A methionine on a helix, with a second methionine and a leucine close by, marks this binding site on a cytochrome c from Acidobacteriota. The binder is a nanobody, and the target sequence may be just one domain of its protein.

Target sequence: MSLLRCTLPLVAVVATFSTAALAQDPPAEGKDLFKKNCVMCHGEDGAGSDMGKMLKVKDLRSKEIQDMTDDKIKDVIKNGNGSMPAFKGTFTDEQIDQLLKVIRSFKPKN

Starting nanobody: EVQVVESGGGLVQPGGSLRLSCAASGFSISGIGVLLGWYRQAPGNQHERVAIINSEGDTKYPDSVKGRFTISRDNAKNTGYLQMNSLKSEDTAVYYCATHVLTRSGKFIEYWGQGTQVTVSS

Computed backbone of the complex, before any changes:
Amino acid sequence: MSLLRCTLPLVAVVATFSTAALAQDPPAEGKDLFKKNCVMCHGEDGAGSDMGKMLKVKDLRSKEIQDMTDDKIKDVIKNGNGSMPAFKGTFTDEQIDQLLKVIRSFKPKN
Amino acid sequence: EVQVVESGGGLVQPGGSLRLSCAASGFSISGIGVLLGWYRQAPGNQHERVAIINSEGDTKYPDSVKGRFTISRDNAKNTGYLQMNSLKSEDTAVYYCATHVLTRSGKFIEYWGQGTQVTVSS
């Protein structure tokens, strides 16, 4: 059984399961910001919309993106990259942190 | 003022050809973050995208027109084109040129033309 021993009182947040179990959702504010500002190009699941793929948007679920450091992802959001616009001046640092959590939620389990 | 204007529609027999033009002003169709598309709407139907082209010249078409329609552009004239060959009665529609311009806020602004009628009928 992949199930851990249930008798331990330990909160095993890192033991969240990679199969059928639902991932922890990012904050609702971050999801709303992503939907309003990012989904047009990145898609609801981060895979890239048809329009975004025409602009060469990268798959946010990919190892290439998910292996980037937090600071690098925030830097791309703030300063842009190629077709991706800079959001410095549009989002606060807190909002960018919330968006980072949404992007990390696209990482495939295991 | 940013706008796009279609021309070149008309009446054509089945099997015939038409070339539609989309003259753009107020922005460059070759700009980074700009997509140019052709759409059509027949009575009672929703808009269908029939071609799209990016600033690098990559194109996409739905199966309904693939191999018969070709999108292109002339950057010097700031004009897009849709070459339509082997036309069928099912291609009868109002054809729209639309541009999708990516803004600094991460949203597309869309500029739509007024439409040009294409009628395929004997």

All structures and binding effects here are inferred by computation, not observed. Numbering is sequential along each chain, not by an antibody scheme. Each mutant is made from, and compared with, the best design so far, called the parent.

## Mutant 1: N54R

In the binder's CDR2 loop, N54 rests against target M54 and hydrogen-bonds to its backbone. Is N54R an edit I would regret ordering?

Probably, as predicted binding is far worse. No reliable pose emerges, but arginine may be too long for a position so near the target's backbone.

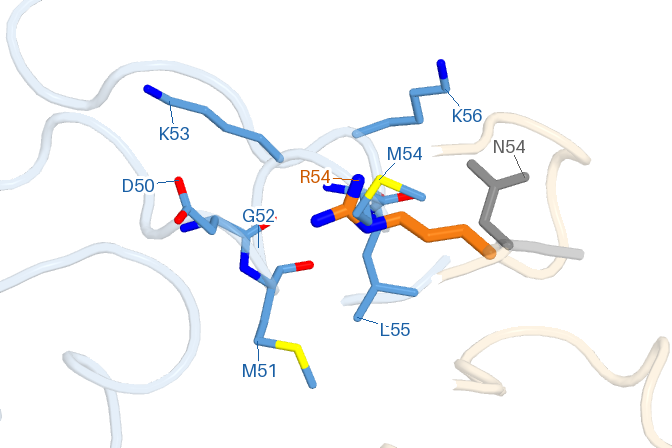
N54R is laid onto the parent's pose near target M51, M54, L55 and K56, with the old side chain gray, the new one orange and target residues blue. Dashes in these pictures mark polar contacts in a single prediction; the text counts only contacts that most of the models share.

## Mutant 2: G33P and N54S

Binder G33, in CDR1, grazes target L55 and S83, while binder N54 bonds to the backbone of target M54. How does G33P with N54S fare against the parent?

It is predicted to fare worse, and its placement is uncertain. Proline may constrain the loop, or serine may fall short of the target, but this pair cannot separate the two.

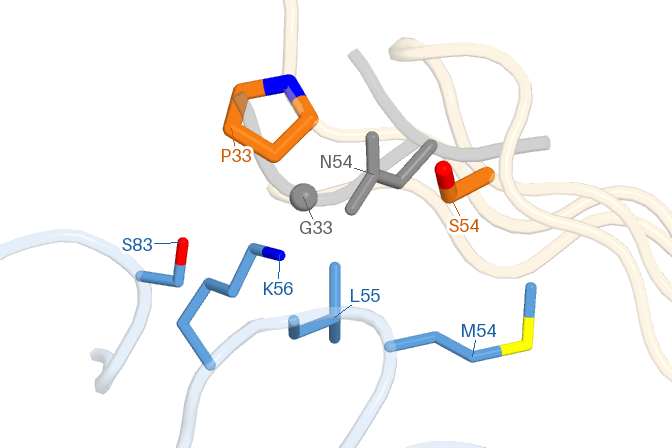
G33P and N54S are shown with target M54, L55, K56 and S83.

## Mutant 3: N54Y

Would N54Y, which puts an aromatic ring in place of the binder's small amide beside target M54, disrupt binding?

Yes, modelled binding is severely disrupted. There is no dependable pose to inspect, though tyrosine and arginine together suggest that room here is limited.

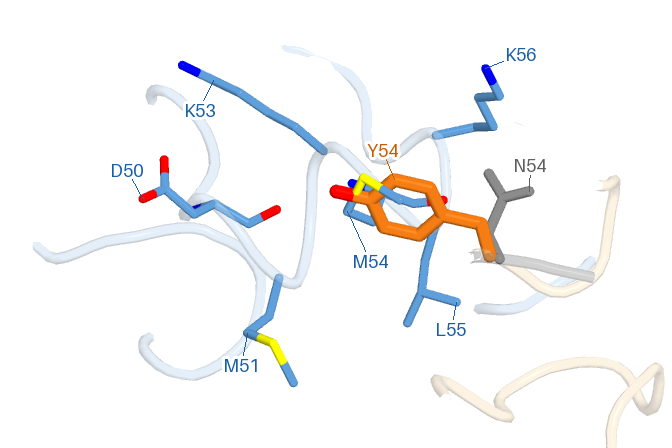
N54Y is laid onto the parent's pose near target D50, M51, M54 and K56.

## Mutant 4: L35F

Binder L35, in CDR1, nestles against target M51, M54 and L55. Would leaving L35F off a test panel mean missing a better binder?

No, computed binding declines. The new contacts are unresolved, but a larger, rigid ring may fit this hydrophobic patch less well than leucine does.

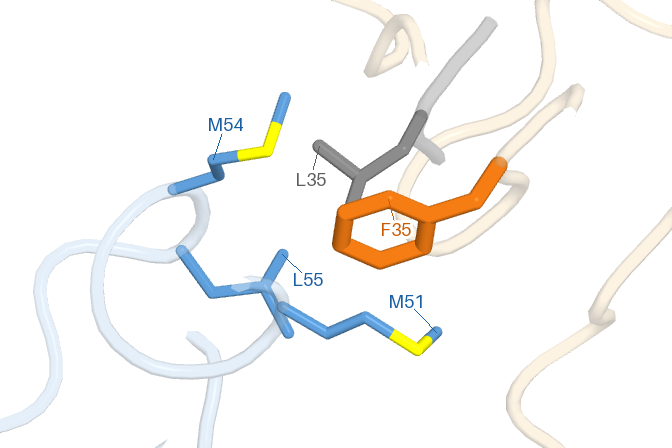
L35F is shown with target M51, M54 and L55.

## Mutant 5: N54S and S105G

Binder N54 has its hydrogen bond to target M54, and S105, in CDR3, brushes target N37 and F87. Would I regret ordering N54S with S105G?

Not really, since predicted binding is about the same, and the parent stays. Binder S54 only skims target M54, while G105 keeps the same faint contacts. Unless glycine compensates, the hydrogen bond seems dispensable with a small, neutral replacement, which casts suspicion on G33P in mutant 2.

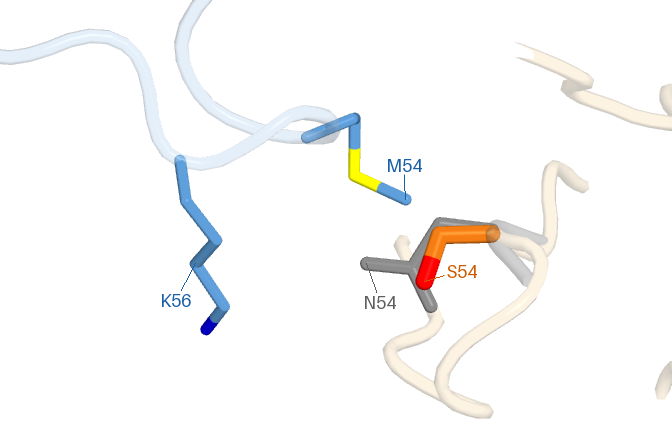
N54S is shown with target M54 and K56.

## Mutant 6: V34M and T103I

Binder V34, in CDR1, has no consistent target contact, and T103, in CDR3, just reaches target P85. How does V34M with T103I compare with the parent?

The two are predicted to fare about equally, so neither edit is kept. M34 grazes target L55, and I103 still only just reaches P85. Added hydrophobic bulk probably offers little without close packing.

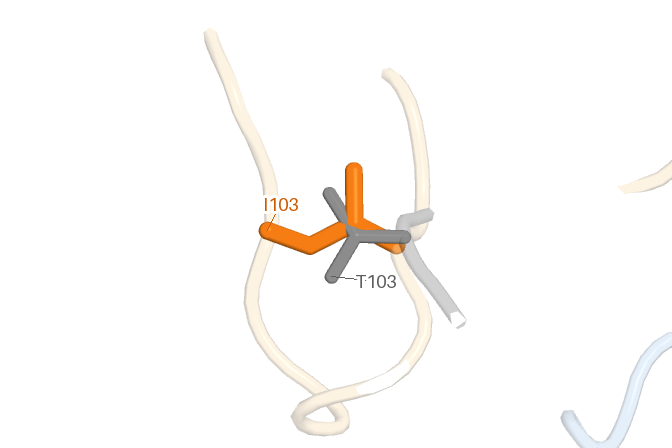
T103I is shown, with no target residue near enough to draw.

## Mutant 7: D58E

Binder D58, in CDR2, forms a salt bridge with target K56. Would D58E disturb binding?

Yes, binding is expected to weaken, and the mutant cannot be placed with confidence. Glutamate keeps the charge but adds a carbon, so the bridge may depend on reach as well as charge.

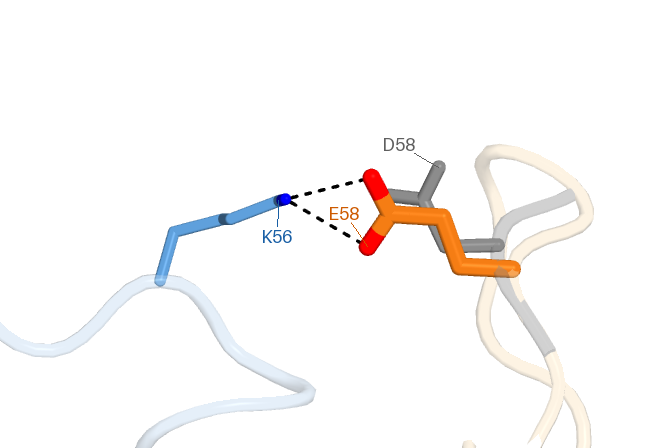
D58E is shown with target K56.

## Mutant 8: N54M and G106H

Binder N54 bonds to target M54, and G106, in CDR3, lightly touches target N37, M40, P85 and F87. Would skipping N54M with G106H mean missing a better binder?

No, predicted binding falls sharply, with no trustworthy pose. Methionine replaces a short polar group with a longer nonpolar one, and histidine adds a ring where there is no side chain. Either could crowd the interface.

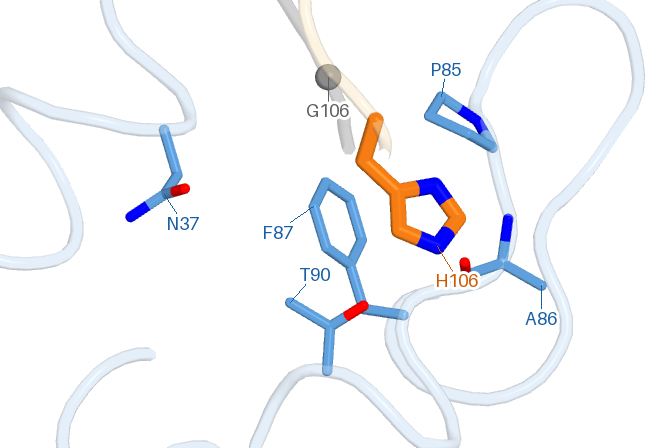
G106H is laid onto the parent's pose near target N37, P85, A86, F87 and T90.

## Mutant 9: H100T

Binder H100, in CDR3, lies against target M51. Is H100T an order I would regret?

Probably, because computed binding gets worse. Its geometry is uncertain, but threonine may be too short to cover the methionine as the ring does.

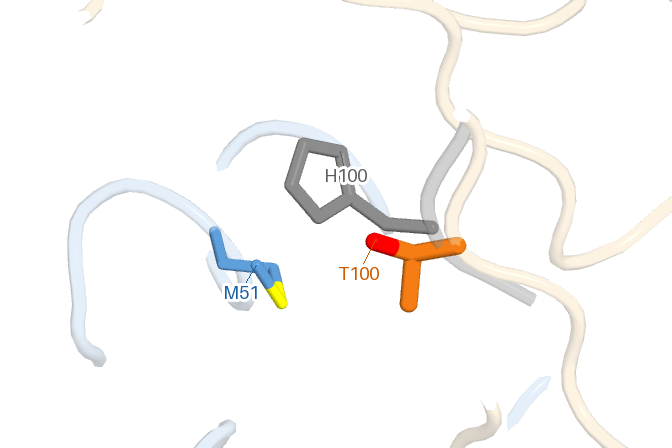
H100T is shown with target M51.

## Mutant 10: E56W

Binder E56, in CDR2, makes only glancing contact with target K56. How does E56W fare against the parent?

It is predicted to fare better and becomes the parent. W56 packs against target L55 and K56, and binder K60 gains a salt bridge with target D50. The broad indole likely suits the leucine and the hydrocarbon stem of the lysine, whose charge the glutamate is not pairing with.

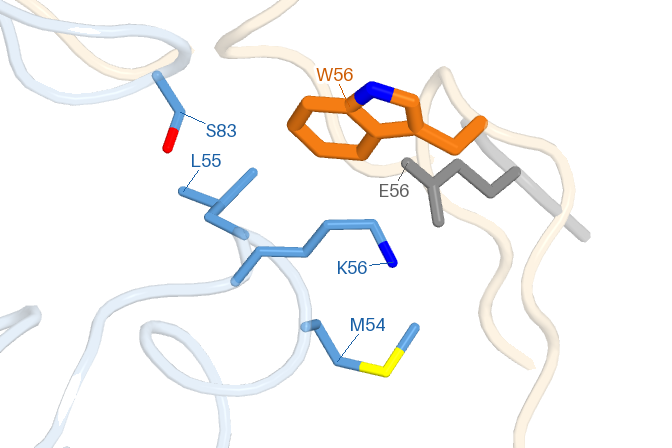
E56W is shown with target M54, L55, K56 and S83.

## Mutant 11: R104Q and K107N

In CDR3, binder R104 skims target P85, A86, F87 and T90, and K107 grazes target K36. Would R104Q with K107N disrupt binding?

No, the pair enhances predicted binding, and both edits join E56W in the parent. Q104 keeps the light contacts, N107 hydrogen-bonds to the backbone of target K36, and binder S105 gains a backbone hydrogen bond with target N37. These bonds, or less positive charge near K36, may explain the gain, though neither edit is tested alone.

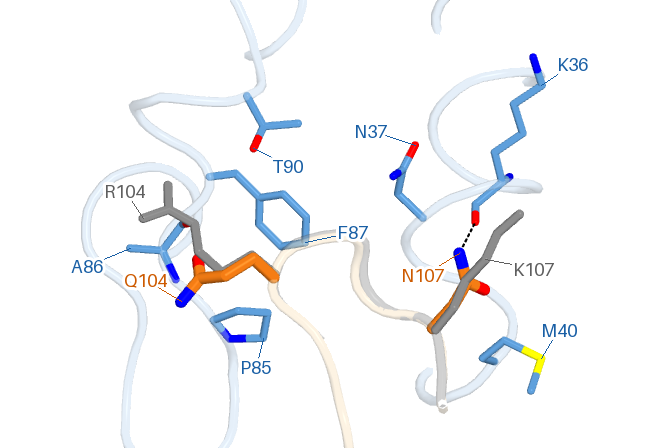
R104Q and K107N are shown with target K36, N37, P85, A86, F87 and T90.

## Mutant 12: L102S and N107R

Binder L102, in CDR3, brushes target C41, L55, S83 and P85, and N107 bonds to the backbone of target K36. Would dropping L102S with N107R from a panel cost me a better binder?

No, modelled binding declines steeply. S102 packs against target P85, but R107 finds no stable contact. Binder S105 trades its backbone hydrogen bond with target N37 for one with T90. Farther off, the binder's framework R49 loses a salt bridge with target D50, and binder I52 loses its packing against target M51. Such scattered changes suggest that the nanobody shifts, through either edit or both.

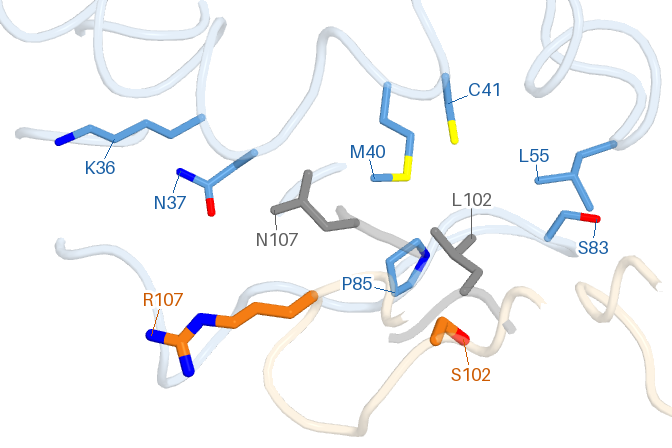
L102S and N107R are shown with target K36, N37, C41, L55, S83 and P85.

## Mutant 13: N54D and Q104R

Binder N54 bonds to the backbone of target M54, and Q104 lightly touches target P85, A86, F87 and T90. Would I regret ordering N54D with Q104R?

Probably, as predicted binding is much worse, with no clear pose. Q104R restores the starting residue, making N54D the likelier cause, though an unproven one. Aspartate is small, but it is charged and cannot donate a hydrogen bond to a backbone carbonyl.

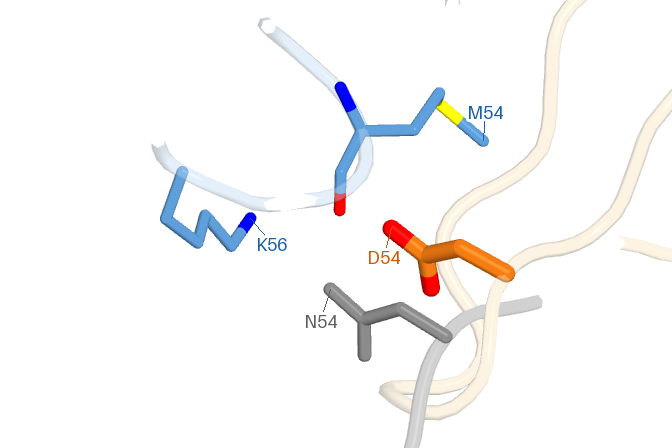
N54D is shown with target M54 and K56.

## Mutant 14: D58W

How does D58W, which replaces the binder's salt-bridge partner for target K56, compare with the parent?

It is computed to fare far worse and yields no reliable pose. Tryptophan removes the charge and adds bulk, so the side chain that helps at binder position 56 is probably a poor substitute for an ion pair.

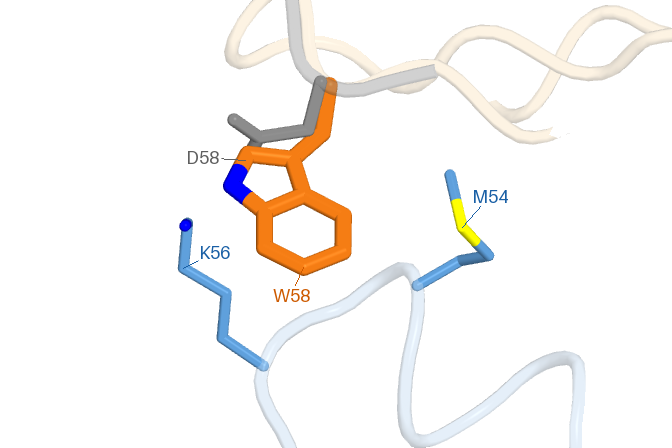
D58W is laid onto the parent's pose near target M54 and K56.

## Mutant 15: I52V

Binder I52, in CDR2, sits against target M51 and M54. Would I52V disturb binding?

Yes, predicted binding weakens. V52 still packs against target M54 but no longer against M51, suggesting that isoleucine's extra carbon is needed to span both.

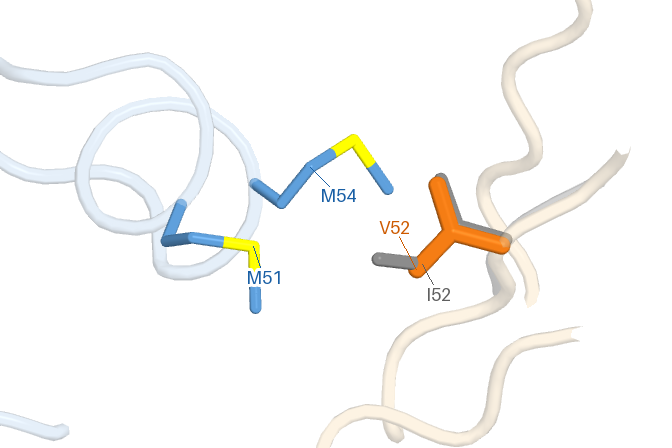
I52V is shown with target M51 and M54.

## Mutant 16: F108L

Binder F108, in CDR3, packs among target M40, C41, M51 and L55. Would passing over F108L mean missing a better binder?

No, binding is expected to be far weaker. No firm pose is available, but leucine probably cannot fill the space that the aromatic ring occupies.

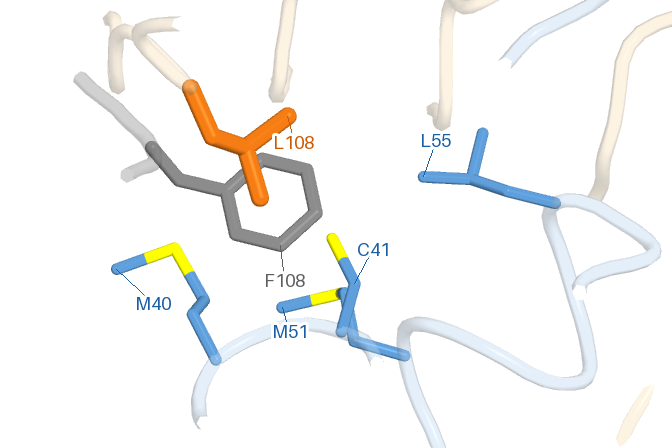
F108L is shown with target M40, C41, M51 and L55.

## The resulting design

The best design is mutant 11, carrying E56W, R104Q and K107N. It is predicted to bind far better than the starting nanobody, with moderate confidence in the modelled interface.

Final nanobody: EVQVVESGGGLVQPGGSLRLSCAASGFSISGIGVLLGWYRQAPGNQHERVAIINSWGDTKYPDSVKGRFTISRDNAKNTGYLQMNSLKSEDTAVYYCATHVLTQSGNFIEYWGQGTQVTVSS

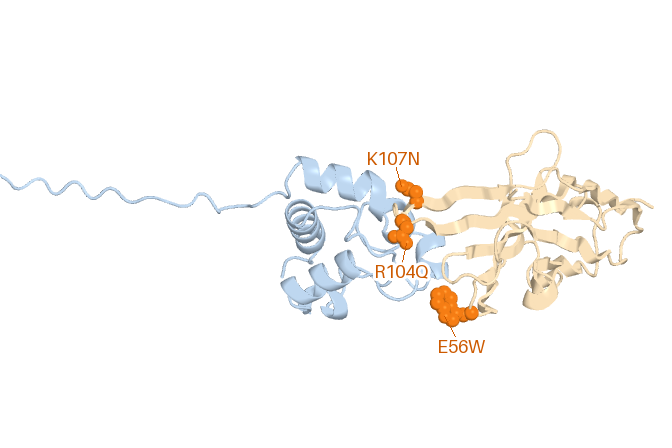
The final complex is shown with the target pale blue, the binder pale orange and the side chains that differ from the start as orange spheres.

## What this target wants

The predictions favor a closely fitted hydrophobic surface over target M40, C41, M51, M54 and L55. On the binder, that means leucine at 35, isoleucine at 52 and the rings of H100 and F108, with tryptophan at 56 extending the packing to target K56.

Around this core, they favor a short acid at binder 58 for target K56, basic R49 and K60 for target D50, and a small, neutral, polar side chain at binder 54. In CDR3, the amides Q104 and N107 are favored as a pair, with N107 reaching the backbone of target K36.

The predictions argue against shrinking binder 52, 100 or 108, and against enlarging 35, 54 or 58, even by a conservative swap such as D58E. G33P, N54M, N54D, L102S, G106H and N107R also deserve caution, although each appears only alongside another edit.